Sequence changes in a minibinder against an archaeal DUF2283 domain-containing protein

The target was a DUF2283 domain-containing protein from Archaea, and its sequence, which may be one domain of a longer chain, was: MASVEFDPEANAMYVRLKKGNVDRSEPLADNVIVDINKNGVAIGIEILLPEQDLKTQEFISRAFKIVA
The binder was a minibinder of 85 residues, and its starting sequence was: DERIRRLEEAIKNGNLFGISKKENPEAFKALLEVIKAAAAIAEIFEKAKSGEEVTKEEKASIFKGEGSLEFILENAKKYSEILNQ

Co-folded model of the target and the binder:
């Protein structure tokens, strides 16, 4: 089941693409990490956001809540 | 920009994280669109951290249109549906 989530403690967004266990994670860029299963298929994408103040974190959380 | 370079390489090679453009063009496109949109959203937050003003239009793009969270979810669902069956 696909989803888009925001983790305020990790300050990261996560896009879940496919069910499965993460075998390894590969950085696509400094702030973009792709989770890959043992068959080499992308199952998730983690986007690390720069540290934000509380006001900005609330905006991000609201944006994800509206879309979810 | 490292994101753009890696995306350009994936498009050129037709293979993006285990998804072949030739064998599964719809899943390839969906994954690519998710990556592009996620990178665009991350740029908006990087801009806010650096002290640059994020425009009203940039904030709105998070919610609607190409590069939005809704767009990401649509393409993530397509990817998941294609690879589940």
């Amino acid at each position: 089941m696909a989803s888009v989530e925001f983790d305020p403690e990790a300050n990261a967004m996560y896009v879940r693409l496919k069910k499965g266990n993460v075998d390894r994670s590969e950085p696509l860029a400094d702030n973009v990490i792709v989770d890959i299963n043992k068959n080499g298929v992308a199952i998730g994408i983690e986007i690390l956001l720069p540290e934000q103040d509380l006001k900005t974190q609330e905006f991000i959380s609201r944006a994800f809540k509206i879309v979810a | 920009d490292e994101r753009i370079r890696r995306l350009e390489e994936a498009i050129k090679n037709g293979n993006l994280f285990g998804i072949s453009k030739k064998e599964n063009p719809e899943a390839f496109k969906a994954l690519l669109e998710v990556i592009k949109a996620a990178a665009a959203i991350a740029e908006i937050f990087e801009k806010a951290k650096s002290g640059e003003e994020v425009t009203k239009e940039e904030k709105a793009s998070i919610f609607k249109g190409e590069g939005s969270l809704e767009f990401i979810l649509e393409n993530a669902k397509k990817y998941s549906e294609i690879l589940n069956q």
The structures and the effects on binding were all computed, by modelling each complex and judging its interface, and none was measured.

The first mutant carried two changes, E46→W in helix 2 of the binder and A76→W in helix 4, and was compared with the starting design as the parent. Its predicted binding worsened, so the parent was kept. In the parent, E46 lay against the target's P50, and A76 only grazed A2, V15, R16 and L17. Neither tryptophan could be placed reliably in the model. A likely reason is size, since A76→W put a very large side chain where a very small one had been, but the two changes were not separated.

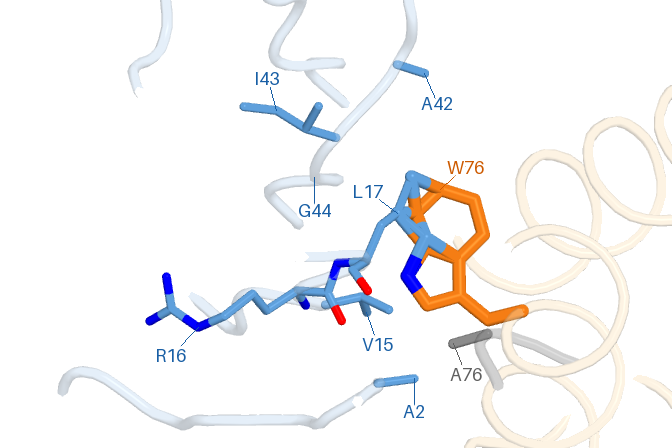
Close-up of A76→W, with the old side chain in gray, the new one in orange and target residues including A2, V15, R16 and L17 in blue. In every panel, a dashed line is a polar contact in that particular model; the text follows the consensus of the predictions, so the two can differ.

The second mutant had a single change, K49→D, near the end of helix 2. Binding of the target by this binder was predicted to deteriorate, and the parent stayed. K49 had rested against P50, in a target loop that also contains the acidic E51. The model gave no trustworthy position for the aspartate. Reversing the charge beside E51 probably introduced repulsion, and the shorter side chain also offered less surface to P50.

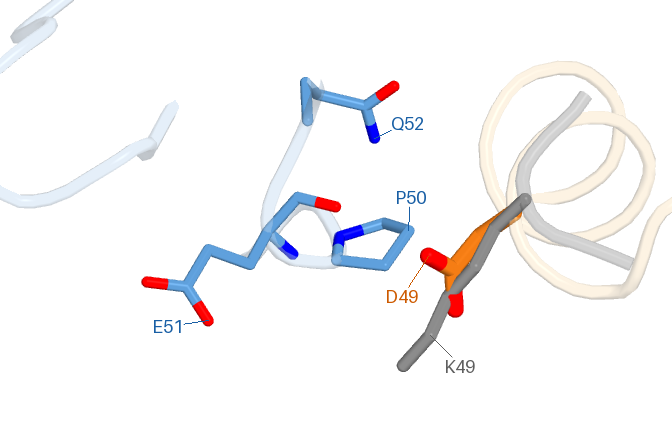
Close-up of K49→D, with the target's P50, E51 and Q52.

In the next mutant, K77→R was made in helix 4. The strength of binding was predicted to persist, at about the parent's level, and the change was not carried forward. K77 packed against A2 near the start of the target, and R77 did the same. The positive charge was also kept, which probably explains the small effect. Elsewhere, the binder's V34 lost its contact with V15, without a clear cost in the prediction.

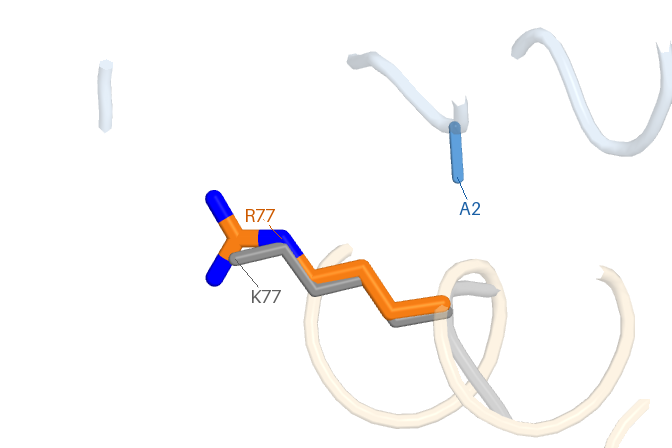
Close-up of K77→R, with the target's A2.

The fourth mutant combined R6→W in helix 1 with F45→I in helix 2. Bearing both, the binder was predicted to bind the target less strongly, and the parent was retained. The side chain of R6 had hydrogen-bonded to the backbone of P27. F45 had packed on L49, P50 and I60, while its own backbone hydrogen-bonded to Q52. Neither new residue was placed with confidence. Tryptophan cannot replace the charge of arginine, and isoleucine lacks the aromatic ring of F45, but the pair does not show which loss mattered more.

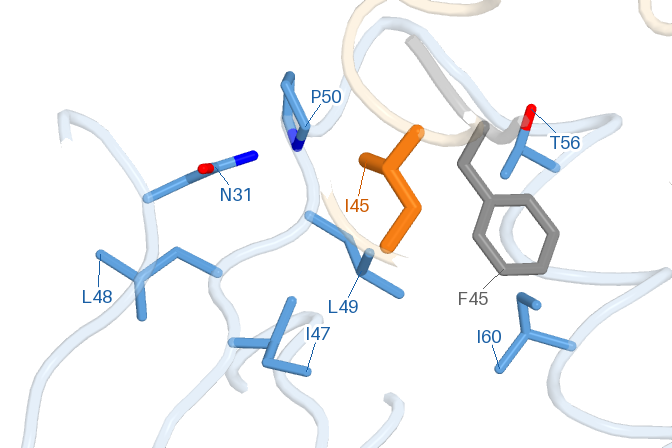
Close-up of F45→I, with target residues including L49, P50, T56 and I60.

F45→W then tested the same helix 2 position alone. The predicted verdict was again a worsening, and the parent did not change. The phenylalanine had sat among L49, P50 and I60, and the model could not settle the tryptophan there. Both side chains are aromatic and largely nonpolar, so the greater bulk of tryptophan is the likeliest difficulty.

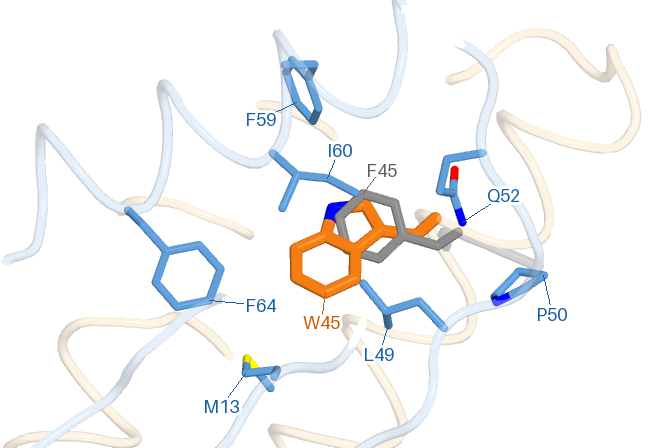
Close-up of F45→W, with target residues including L49, P50, Q52, F59 and I60.

The sixth mutant paired E46→Y in helix 2 with K59→L in helix 3. Binding by this binder was predicted to remain comparable, and the parent was kept. Y46 made more contacts than E46 had: it packed on N31, L49 and P50, and its side chain hydrogen-bonded to the backbone of L48. Position 59 had no steady target contact before or after. The gains at Y46 may have been offset by losses in helix 4, where L69 no longer packed on A63, nor Y79 on A42.

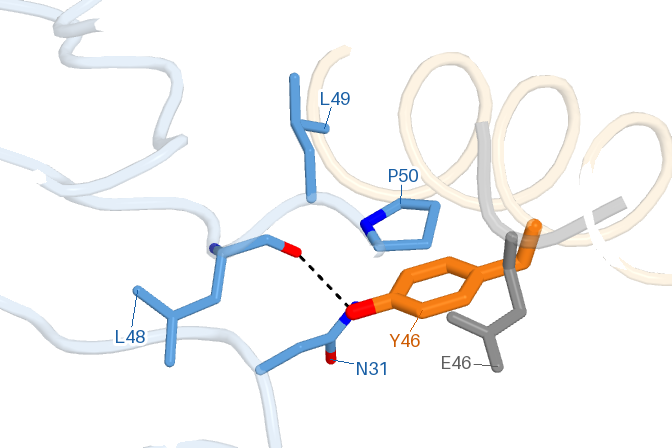
Close-up of E46→Y, with the target's N31, L48, L49 and P50.

Next came F45→L together with E46→A, neighbours in helix 2. For this mutant the strength of binding was predicted to be about the same, and neither change was adopted. L45 still packed on L49 and I60 and kept its backbone hydrogen bond to Q52, but it lost P50, which A46 touched only lightly. Leucine is still nonpolar, which may be why much of the contact survived. K49 also gained a salt bridge with E51, a possible compensation.

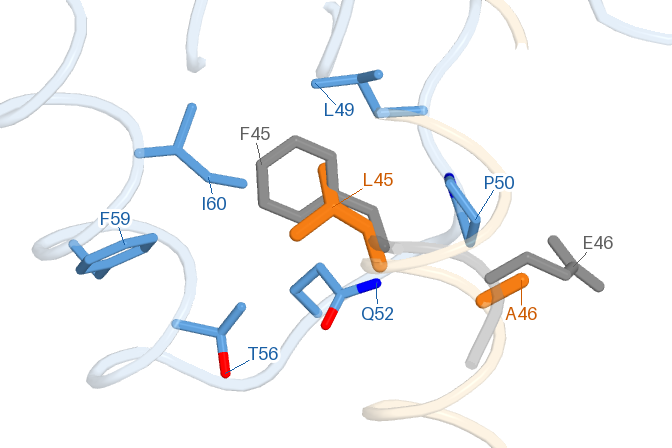
Close-up of F45→L and E46→A, with the target's L49, P50, Q52, T56, F59 and I60.

L31→F enlarged a nonpolar side chain in the first half of helix 2. With it, the binder was predicted to bind the target with essentially unchanged strength, and the parent remained. L31 had packed on A42, and F31 reached L17 and I45 as well. The wider contact did not bring a clear predicted gain, and the contacts do not explain why.

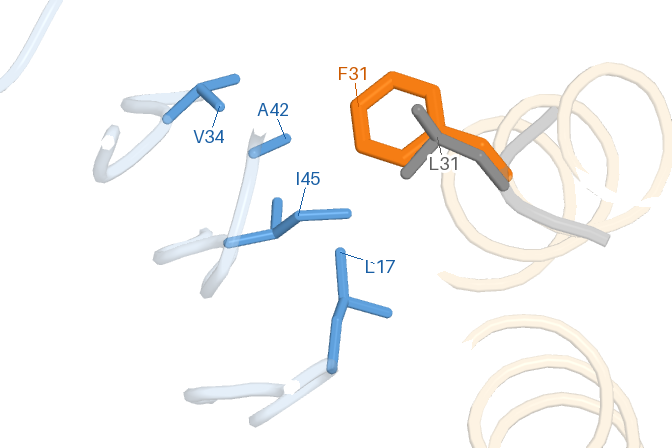
Close-up of L31→F, with the target's L17, V34, A42 and I45.

The ninth mutant joined F45→Q in helix 2 to S80→A in helix 4. Its binding was predicted to be worse, and it was set aside. The packing of F45 on L49, P50 and I60 was replaced by a glutamine without a dependable position. S80 had used its side chain to hydrogen-bond to the backbone of L17, which alanine cannot do. A polar side chain among nonpolar neighbours and a lost hydrogen bond are both plausible causes, and the result does not divide them.

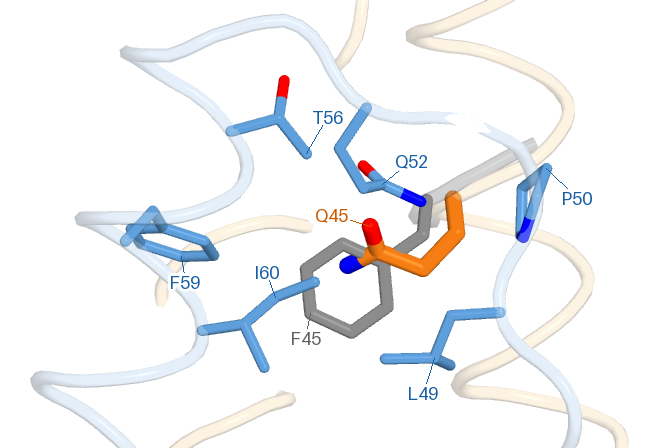
Close-up of F45→Q, with the target's L49, P50, Q52, T56, F59 and I60.

Two tyrosines were then introduced together, V34→Y in helix 2 and F63→Y in helix 3. Binding was predicted to deteriorate, and the parent was unchanged. V34 had packed on V15, and F63 on F59 and A63 of the target. Neither tyrosine was modelled with confidence. Each change added a polar hydroxyl to a nonpolar contact, and V34→Y added considerable bulk too, so either may have been responsible.

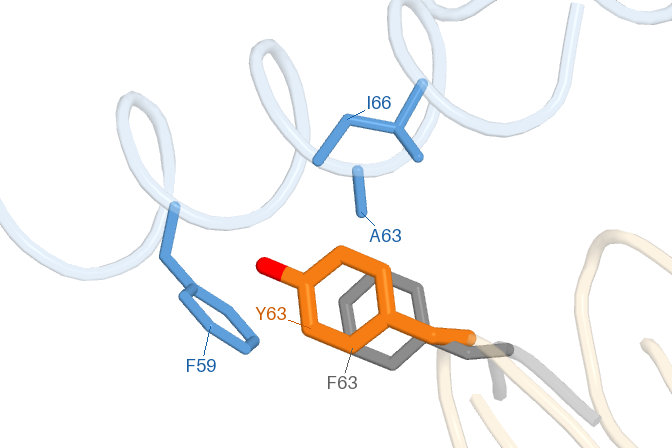
Close-up of F63→Y, with the target's F59, A63 and I66.

K59→R in helix 3 was combined with Y79→E in helix 4. For this mutant the strength of binding was predicted to shrink, and the parent was kept. K59 had no steady contact to lose. Y79, in contrast, packed on L17 and A42 and hydrogen-bonded through its side chain to the backbone of A42. Glutamate, charged and without an aromatic ring, probably could not replace that packing, although K59→R was not tested alone.

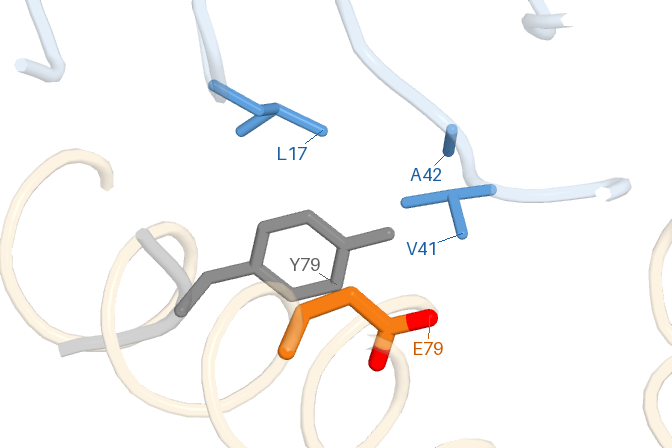
Close-up of Y79→E, with the target's L17, V41 and A42.

The twelfth mutant carried F17→Y, in the loop between helices 1 and 2, and F63→I in helix 3. Bearing these changes, the binder was predicted to bind the target more strongly, and it became the new parent. F17 had packed on L28 and V34; Y17 packed on E26, V34, I36 and A42 and kept its backbone-to-backbone hydrogen bond with A42. I63 held A63 and exchanged F59 for I66. The wider reach of Y17 and the nonpolar fit of I63 may both have helped, outweighing lost contacts from E46 to P50 and from Y79 to A42.

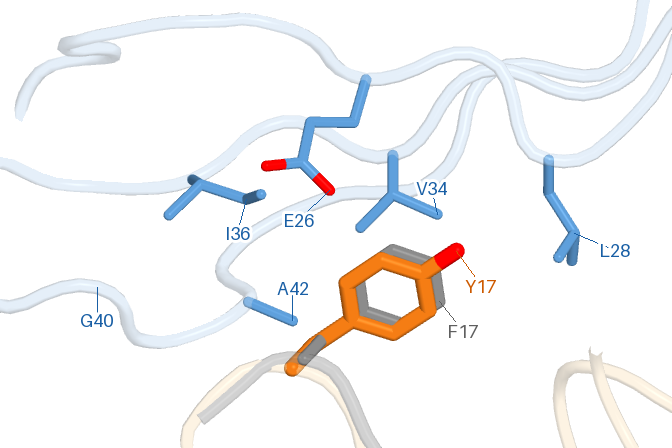
Close-up of F17→Y, with the target's E26, L28, V34, I36, G40 and A42.

On this new parent, F45→Q was tried with L69→Y in helix 4. The predicted verdict was a large worsening, and the parent was retained. F45 now packed on L49, P50, T56 and I60, with its backbone hydrogen-bonded to Q52, and L69 packed on M13, A63, F64 and V67. Neither replacement took up a reliable position. Both changes put polarity into largely nonpolar contacts, which probably weakened two parts of the interface at once.

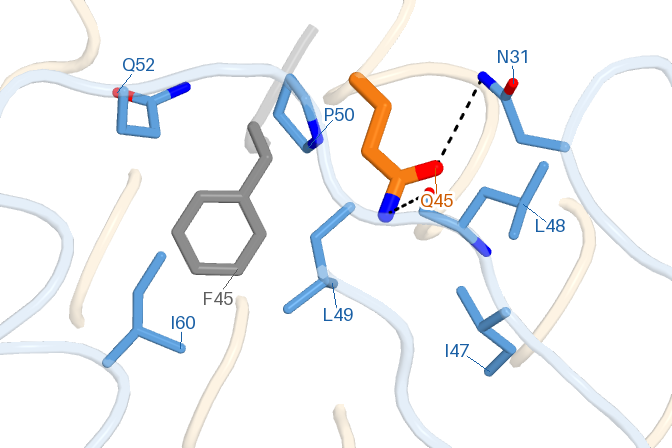
Close-up of F45→Q, with target residues including L49, P50, Q52 and I60.

F45→Y was next made together with E70→I in helix 4. Binding by this binder was predicted to deteriorate, and the parent stayed. Y45 kept L49 and P50 but lost T56, I60 and the backbone hydrogen bond to Q52. I70 gained firm packing on V67, which E70 had only brushed. That gain evidently did not compensate in the prediction. The added hydroxyl of Y45 may have suited these surroundings poorly, and E46 also came close to D30, which has the same charge.

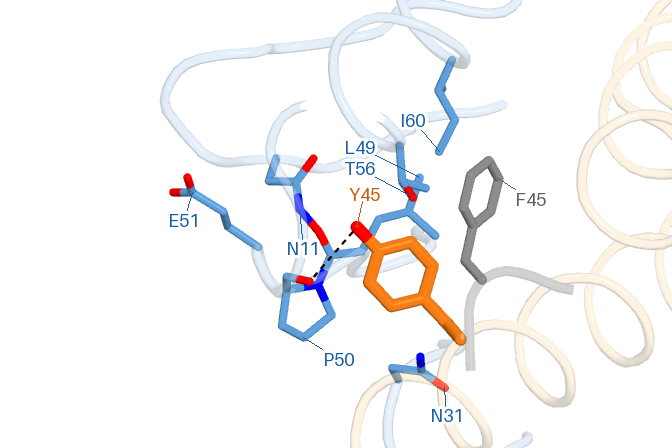
Close-up of F45→Y, with target residues including L49, P50, T56 and I60.

Two phenylalanines then entered helix 4, as L69→F and E70→F. For this mutant the strength of binding was predicted to fall, and the changes were dropped. F69 kept M13, A63 and V67 but lost F64, while F70 gained I66 and V67. At the other end of the interface, F45 lost T56 and its backbone hydrogen bond to Q52, and Y17 lost E26. The added bulk may have disturbed the fit as a whole, though the two changes cannot be separated.

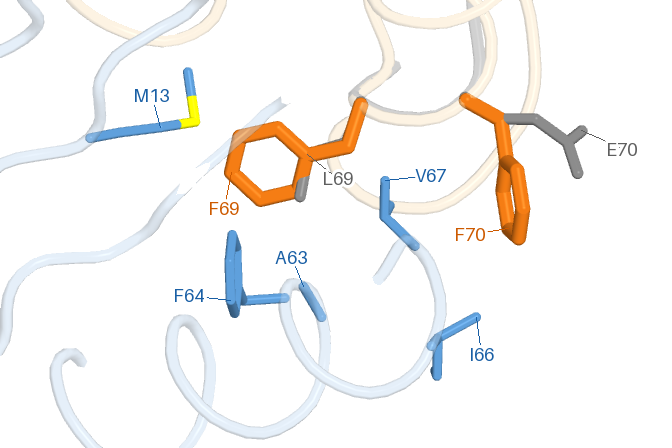
Close-up of L69→F and E70→F, with the target's M13, A63, F64, I66 and V67.

The sixteenth mutant had L7→F in helix 1 and L73→D in helix 4. With both, the binder was predicted to bind the target more strongly, and it replaced the parent. L7 had no steady target contact, whereas F7 packed on L28. L73 had packed on S3, and D73 only skimmed S3, V4 and V67. E46 meanwhile gained a hydrogen bond to N31 and packed on P50 again. The new nonpolar contact of F7 is a plausible source of the gain, but the share due to L73→D remains unknown.

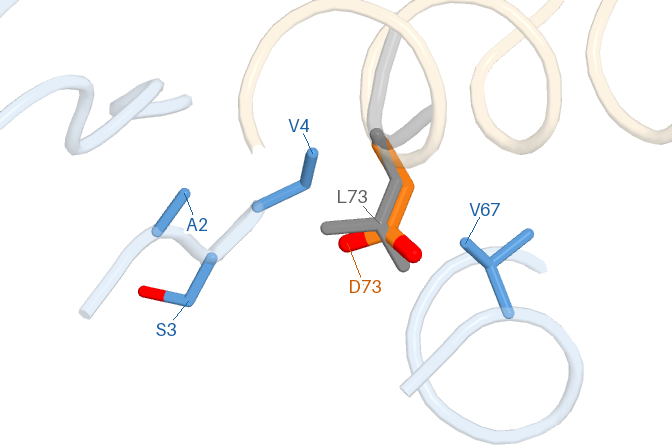
Close-up of L73→D, with the target's A2, S3, V4 and V67.

A39→L was a single change in the middle of helix 2. Its predicted binding improved on that of the parent, and it was carried forward. A39 had no steady target contact, while L39 packed on L28 and V32, two nonpolar strand residues. The larger nonpolar side chain probably accounts for much of the gain. I41 also reached M13, and the side chain of D73 hydrogen-bonded to the backbone of S3. These outweighed the lost contacts of E46 with P50, K77 with A2 and S80 with L17.

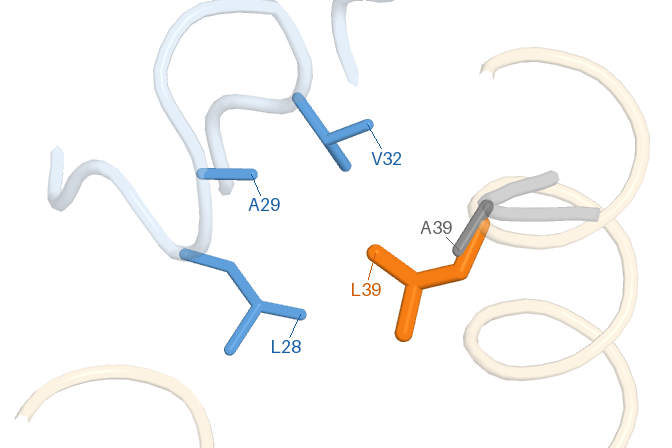
Close-up of A39→L, with the target's L28, A29 and V32.

The last mutant tested F45→Y alone in helix 2. Binding of the target was predicted to deteriorate, and the parent was kept. F45 had packed on L49, P50, T56, F59 and I60; Y45 kept L49, P50 and I60 but lost T56 and F59. As the two residues differ only by a hydroxyl, its polarity or the space it needs is the probable cause.

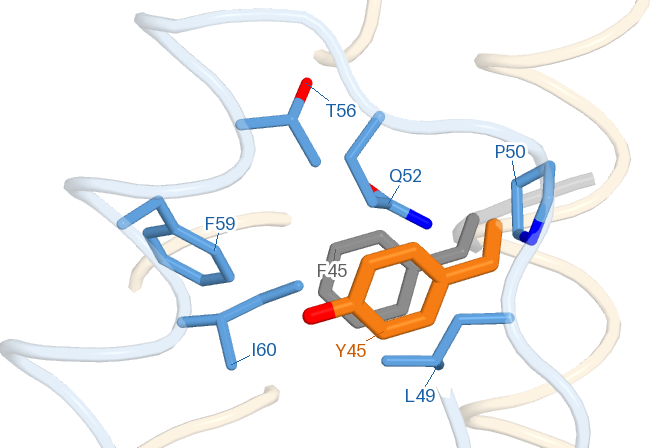
Close-up of F45→Y, with the target's L49, P50, Q52, T56, F59 and I60.

The overall best was therefore the A39→L mutant, which carried L7→F, F17→Y, A39→L, F63→I and L73→D and was predicted to bind far more strongly than the starting design: DERIRRFEEAIKNGNLYGISKKENPEAFKALLEVIKAALAIAEIFEKAKSGEEVTKEEKASIIKGEGSLEFIDENAKKYSEILNQ

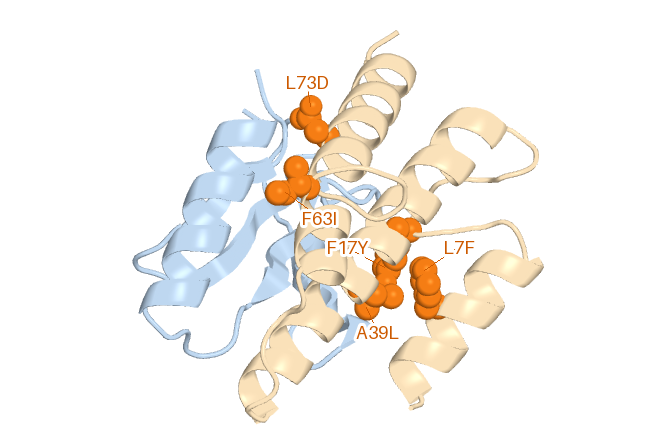
The whole final complex, with the target in pale blue, the binder in pale orange and the side chains that differ from the start shown as orange spheres.

Taken together, the predictions favor a binder that covers this target's nonpolar surface with side chains of fitting size. Position 45 is the clearest case. Phenylalanine served best among L49, P50, T56, F59 and I60; tryptophan and tyrosine were each predicted to be worse alone, and glutamine and isoleucine appeared only in weaker combinations. Leucine was tolerated beside E46→A. Position 39 favors leucine over alanine, against L28 and V32. Phenylalanine at 7, tyrosine at 17 and isoleucine at 63 are also favored, though each arrived with another change. Leucine at 69 is best left alone, as both mutants that altered it were predicted to be weaker, again in combination.

Polar and charged groups appear to serve best at the edges. A positive charge at 49 suits the loop holding P50 and E51, and aspartate there should be avoided. Lysine and arginine were nearly equivalent at 77, near A2. Tyrosine at 79 is worth keeping for its packing on L17 and its hydrogen bond to the backbone of A42, and aspartate at 73 can hydrogen-bond to the backbone of S3, although its own effect was never isolated. Finally, extra contacts were no guarantee of a predicted gain: L31→F widened its packing without clear benefit, and the larger nonpolar residues at 70 came only in mutants predicted to be weaker.